# Fitting an antibody to the charged face of an HxlR-family regulator

How can an antibody grip a surface crowded with arginines and glutamates? Covering a charged side chain strips away water, a cost usually repaid by an opposite charge or a hydrogen bond, while the leucines in between suit nonpolar partners. An HxlR-family transcriptional regulator from Bacillales presents this mixture. All structures and outcomes here are computed predictions, and none comes from an experiment.

Target: MATFLYQDRTFECPVQLSMNVIMGKWKVLVLWHVLRRPRRYGELKRLIQGISHKVLAETLKSLEEDGFLLRIDFHENPPHVEYQLTDQGRELEPVLLALQQWGMRYKTESLT

Starting antibody Fv: VH: EVQLVESGGGLIQPGGSLRLSCAASGLTIRDHYMSWVRQAPGKGLEWVSVILYSGITLYADSVKGRFTISRDNSKNTLYLQMNSLRAEDTAVYYCARLPYPRGSWGQGTLVTVSS VL: DIQMTQSPSSLSASVGDRVTITCQASQDIFDFLNWYQQKPGKAPKLLIYDADILDTGVPSRFSGSGSGTDFTFTISSLQPEDIATYYCQQDLVFPWTFGQGTRLEIK

Numbering is sequential along each chain, and residues without a heavy-chain or light-chain label belong to the target. Each mutant is made from, and compared with, the working design, meaning the best so far.

## The heavy chain around E93

Heavy-chain Y53F, in CDR-H2, is predicted to be neutral. Tyrosine lies against L35, R90 and E93 and hydrogen-bonds to the L35 backbone. Phenylalanine loses that bond but keeps the packing and a main-chain bond to E93, suggesting that the hydroxyl adds little. The tyrosine stays.

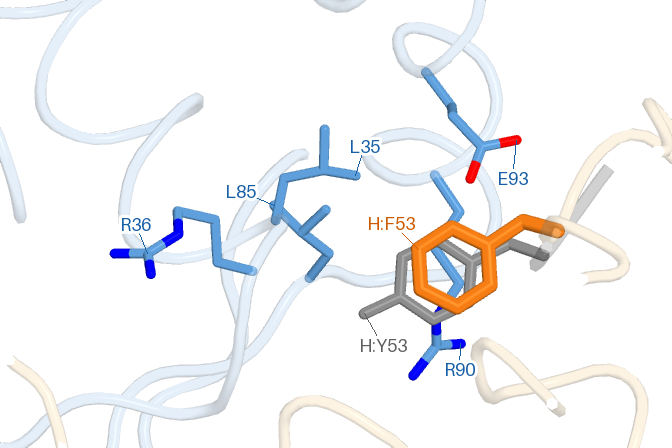
Heavy-chain Y53F near target L35, R90 and E93, with the old side chain gray, the new one orange and target residues blue. Throughout, dashed lines are the polar contacts of just the one model drawn; some don't hold up in repeat predictions, and the text doesn't count them.

Combining heavy-chain Y33D in CDR-H1 with light-chain D28Y in CDR-L1 reduces predicted binding. The original tyrosine hydrogen-bonds to E93, and the original aspartate forms a salt bridge with K107. The mutant cannot be placed reliably, so its contacts are unknown. Either an acid facing E93 or the missing salt bridge could be responsible, and neither mutation is kept.

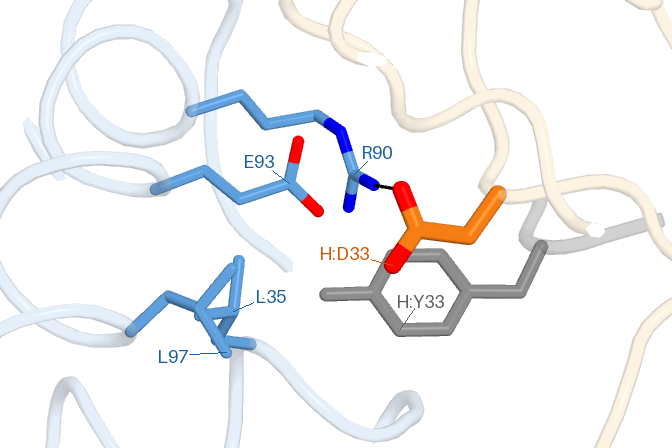
Heavy-chain Y33D with target L35, R90, E93 and L97.

With heavy-chain S54T in CDR-H2 and light-chain D31I in CDR-L1, predicted affinity increases. Threonine preserves serine's hydrogen bonds to E93 and, with its extra methyl group, also rests against it. Isoleucine replaces an aspartate that only grazes R46 and finds a nonpolar partner in L47. Either could explain the gain, and both enter the working design.

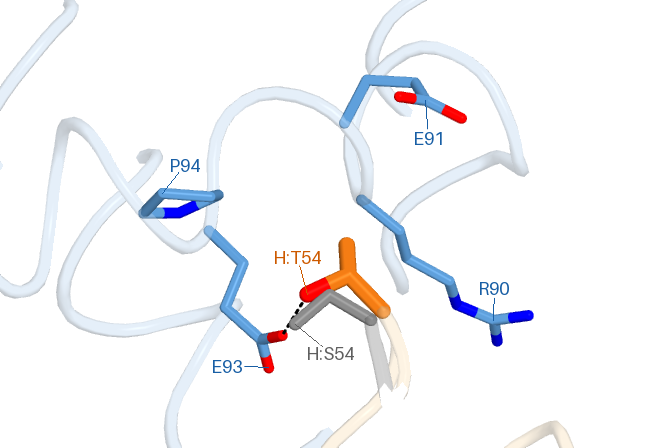
Heavy-chain S54T beside target R90, E91, E93 and P94.

## The loop from R37 to R39

Heavy-chain Y100M, in CDR-H3, leaves predicted binding unchanged. Both side chains lean on P38, so the proline seems to accept a flexible nonpolar neighbor as readily as a ring. The working design keeps its tyrosine.

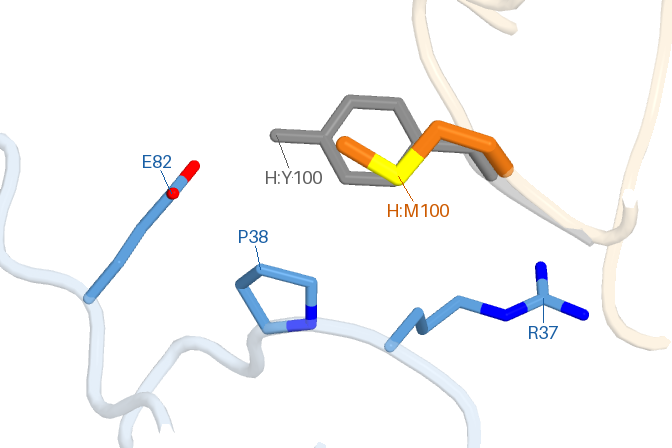
Heavy-chain Y100M near target R37, P38 and E82.

For light-chain D50Y, in CDR-L2, computed binding goes down sharply. The aspartate forms salt bridges with R37 and R39, whereas the mutant yields no dependable model of the complex. A bulky, neutral ring probably leaves these arginines without a countercharge and may crowd them too. The aspartate remains.

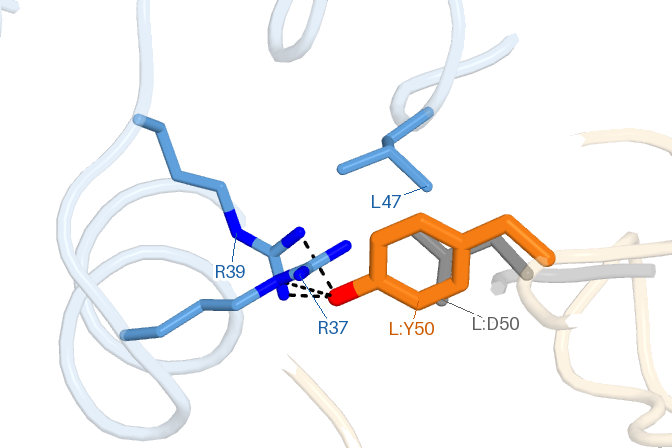
Light-chain D50Y among target R37, R39 and L47.

## Between L35 and E93

Heavy-chain Y33W is predicted to be beneficial. Like tyrosine, tryptophan hydrogen-bonds to E93, but its larger ring also reaches L35 and L97. Elsewhere, heavy-chain R30 no longer sits close to the similarly charged R90. The likely advantage is covering leucines while still satisfying the glutamate, and this mutation is carried forward.

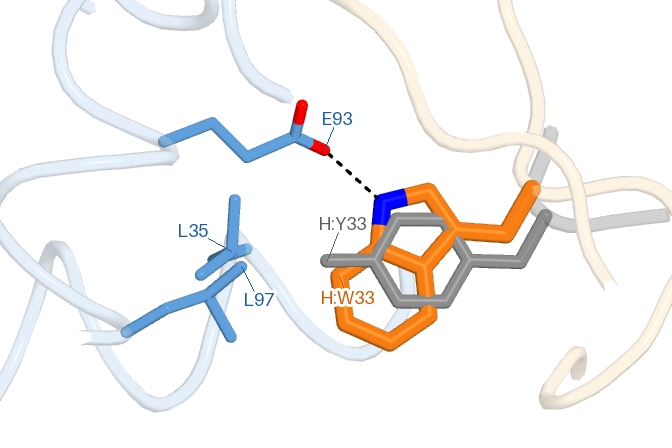
Heavy-chain Y33W with target L35, E93 and L97.

The pairing of heavy-chain W33Y with light-chain D91Q, in CDR-L3, comes out behind in the prediction. Restoring tyrosine keeps the bond to E93 but gives up both leucines. Glutamine retains a backbone hydrogen bond with R36 but cannot replace aspartate's salt bridges to R36 and R37. Because the reversal undoes an earlier gain, the cost of glutamine itself is unclear. Both are discarded.

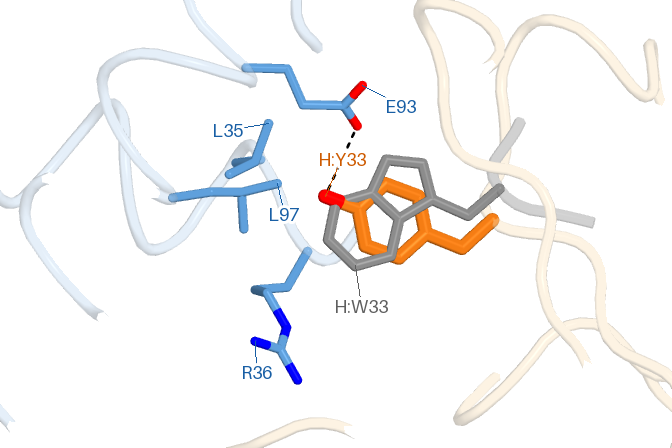
Heavy-chain W33Y near target L35, R36, E93 and L97.

## The flanks at R46 and K107

Predicted binding is improved by heavy-chain L58F in CDR-H2 together with light-chain D52F in CDR-L2. The heavy-chain position goes from no stable contact to brushing Q101. The light-chain aspartate, by now only skimming R46, becomes a ring lying against it, an arrangement that suits arginine's flat charged group and long stem.

Light-chain T56 also gains a hydrogen bond to R40, while heavy-chain W33 lets go of L97 and light-chain I31 of L47. The two mutations' contributions cannot be separated, and both join the working design.

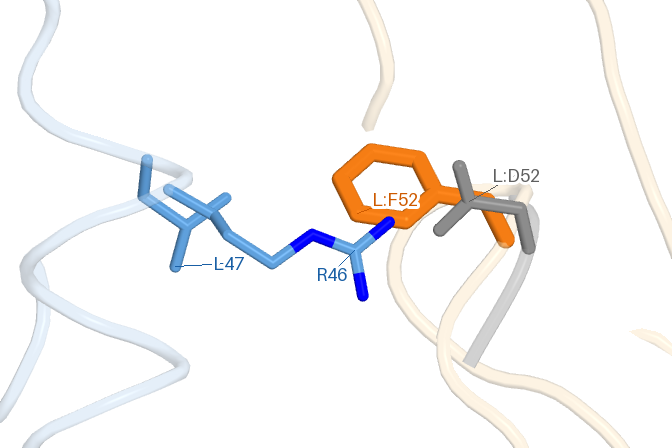
Light-chain D52F beside target R46 and L47.

Light-chain F30Y in CDR-L1 plus light-chain I53R in CDR-L2 is predicted to be neutral. Tyrosine loses phenylalanine's hold on M104 and K107. Arginine sits against E43, as isoleucine does, without forming a salt bridge. Other contacts come and go, so gains and losses may cancel. Neither mutation is adopted.

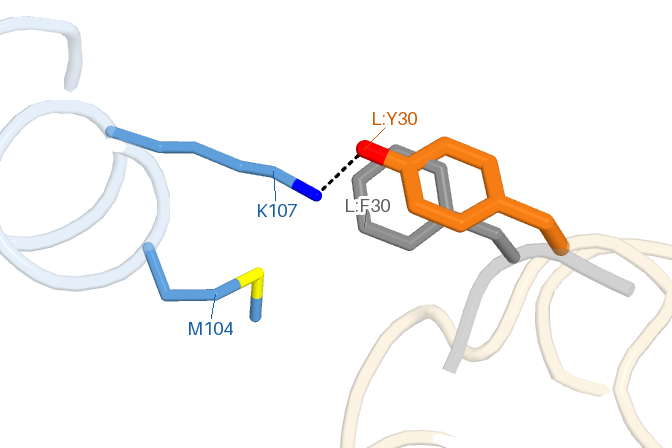
Light-chain F30Y near target M104 and K107.

## The stretch from L35 to R37

When heavy-chain Y53H accompanies light-chain D91V, predicted affinity decreases steeply. Histidine keeps tyrosine's hydrogen bonds but no longer covers L35. Valine keeps the backbone bond with R36 and loses the salt bridges to R36 and R37, while heavy-chain R102 parts from E82. Leaving adjacent arginines without their acid is a plausible cause, though histidine may share the blame. The pair is dropped.

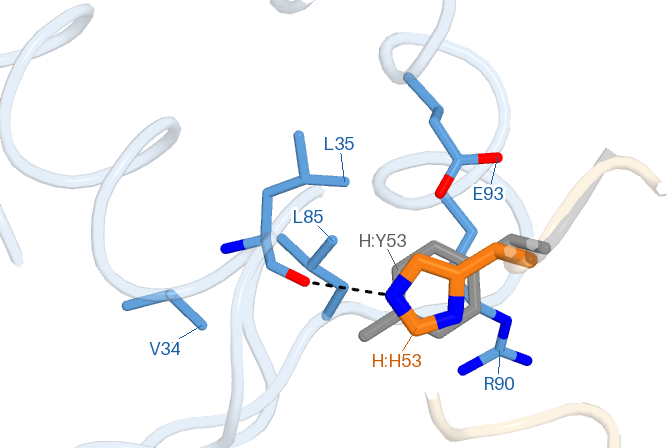
Heavy-chain Y53H with target L35, R90 and E93.

Light-chain N34W in CDR-L1 and light-chain Y49W in the framework are together predicted to be deleterious. The first turns a glancing contact with R37 into a fuller one. The second stays against R37 but loses tyrosine's packing and hydrogen bond with E43. Heavy-chain CDR-H3 also loses contacts with P38 and E82, perhaps because the added bulk displaces it. Neither tryptophan is kept.

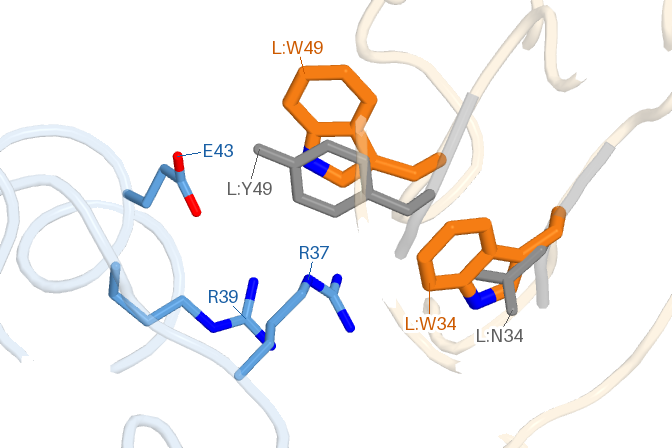
Light-chain Y49W and N34W around target R37, R39 and E43.

## CDR-H2 and contacts near E43 and E82

Heavy-chain L52Y, in CDR-H2, comes out behind in the prediction. Tyrosine keeps leucine's contact with E93 and adds L97, while across the interface light-chain F30 slips off M104. These contacts do not clearly explain the decline, and the leucine stays.

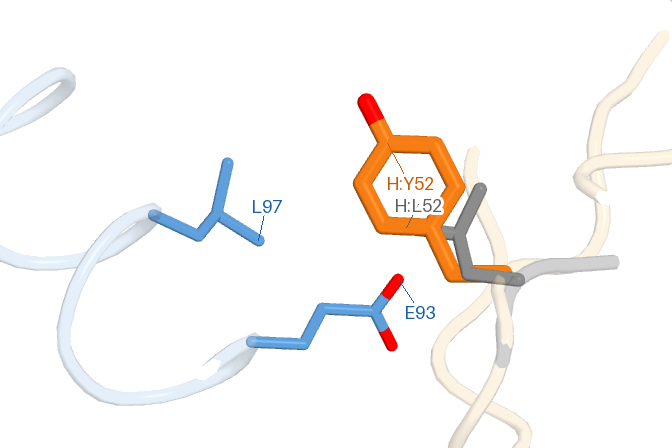
Heavy-chain L52Y beside target E93 and L97.

With heavy-chain F58P and light-chain Y49H, computed binding holds about level. Proline gives up the faint touch on Q101, and histidine keeps R37 but loses E43. Light-chain I53 and L92 gain packing against L47 and Q100, respectively, which may compensate. The hydrogen bond to E43 therefore looks dispensable, at least in this combination. The working design is unchanged.

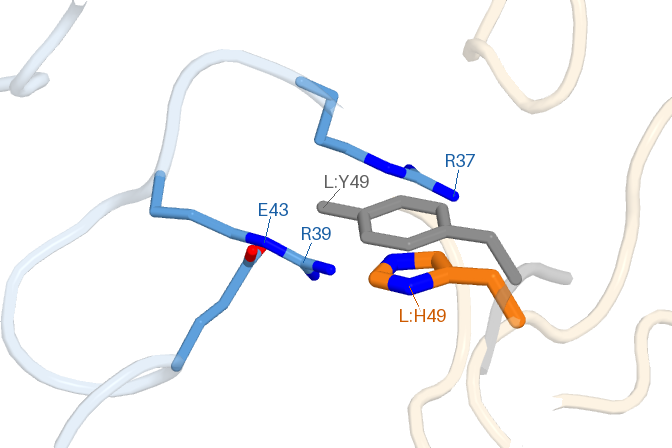
Light-chain Y49H near target R37, R39 and E43.

Computed binding goes down with heavy-chain Y53N and heavy-chain R102G, the latter in CDR-H3. Asparagine stays against R90 and E93 but loses L35 altogether. Glycine removes a salt bridge to E82, along with a potentially repulsive approach to R40. Either lost attraction could matter, and neither mutation is retained.

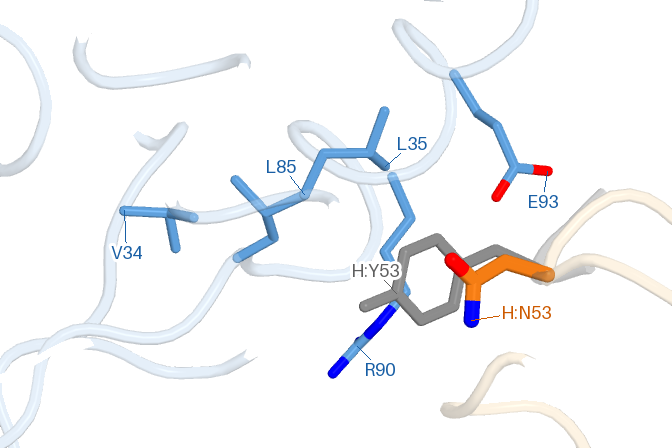
Heavy-chain Y53N with target L35, R90 and E93.

Heavy-chain W33M combined with heavy-chain Y53N also reduces predicted binding. Methionine makes only marginal contact with L35 and E93, losing tryptophan's hydrogen bond. Asparagine gains a hydrogen bond to E93 but again leaves L35. Uncovering that leucine from both positions plausibly outweighs the new bond, so both rings stay.

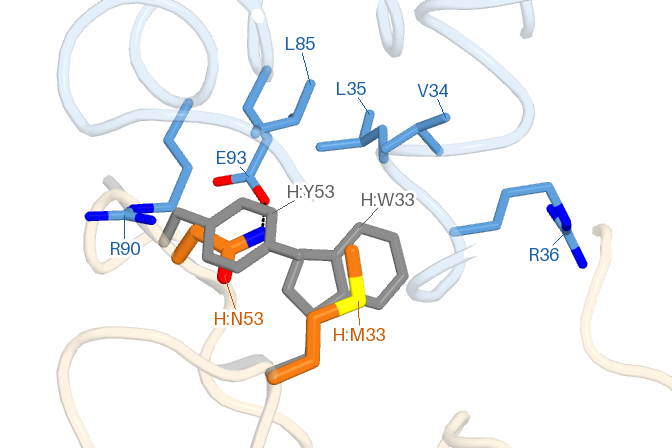
Heavy-chain Y53N and W33M around target L35, R90 and E93.

## The complete interface

The best design overall carries heavy-chain Y33W, S54T and L58F with light-chain D31I and D52F. Its predicted binding is far better than that of the starting antibody, and its interface is modelled with confidence.

Final design: VH: EVQLVESGGGLIQPGGSLRLSCAASGLTIRDHWMSWVRQAPGKGLEWVSVILYTGITFYADSVKGRFTISRDNSKNTLYLQMNSLRAEDTAVYYCARLPYPRGSWGQGTLVTVSS VL: DIQMTQSPSSLSASVGDRVTITCQASQDIFIFLNWYQQKPGKAPKLLIYDAFILDTGVPSRFSGSGSGTDFTFTISSLQPEDIATYYCQQDLVFPWTFGQGTRLEIK

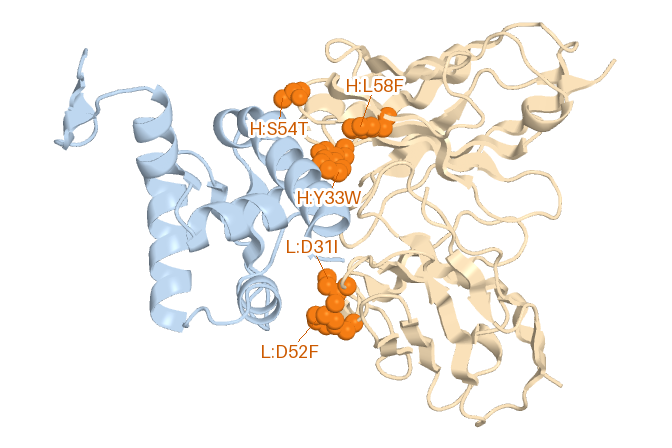
The whole final complex, with the target pale blue, the antibody pale orange and side chains that differ from the start as orange spheres.

Around L35 and E93, the predictions favor nonpolar cover combined with hydrogen bonding. Heavy-chain position 33 does best with tryptophan, which supplies both. Heavy-chain 53 accepts tyrosine or phenylalanine, while every mutant with a smaller polar residue there falls behind, always in company with another mutation. Heavy-chain 54 suits a small hydroxyl-bearing side chain, and heavy-chain 52 prefers leucine to tyrosine.

At R36, R37 and R39, the predictions favor acids. The evidence is most direct for light-chain D50, with support from paired mutations for light-chain D91. Near R46 and L47, phenylalanine at light-chain 52 and isoleucine at light-chain 31 each arrive in a favorable pair. The salt bridges from light-chain D28 to K107 and heavy-chain R102 to E82 seem worth keeping, though neither is tested alone.

The changes to avoid, on these predictions, are removing the acids that face the arginine cluster, crowding R37 with a pair of tryptophans, and stripping the aromatic cover from L35.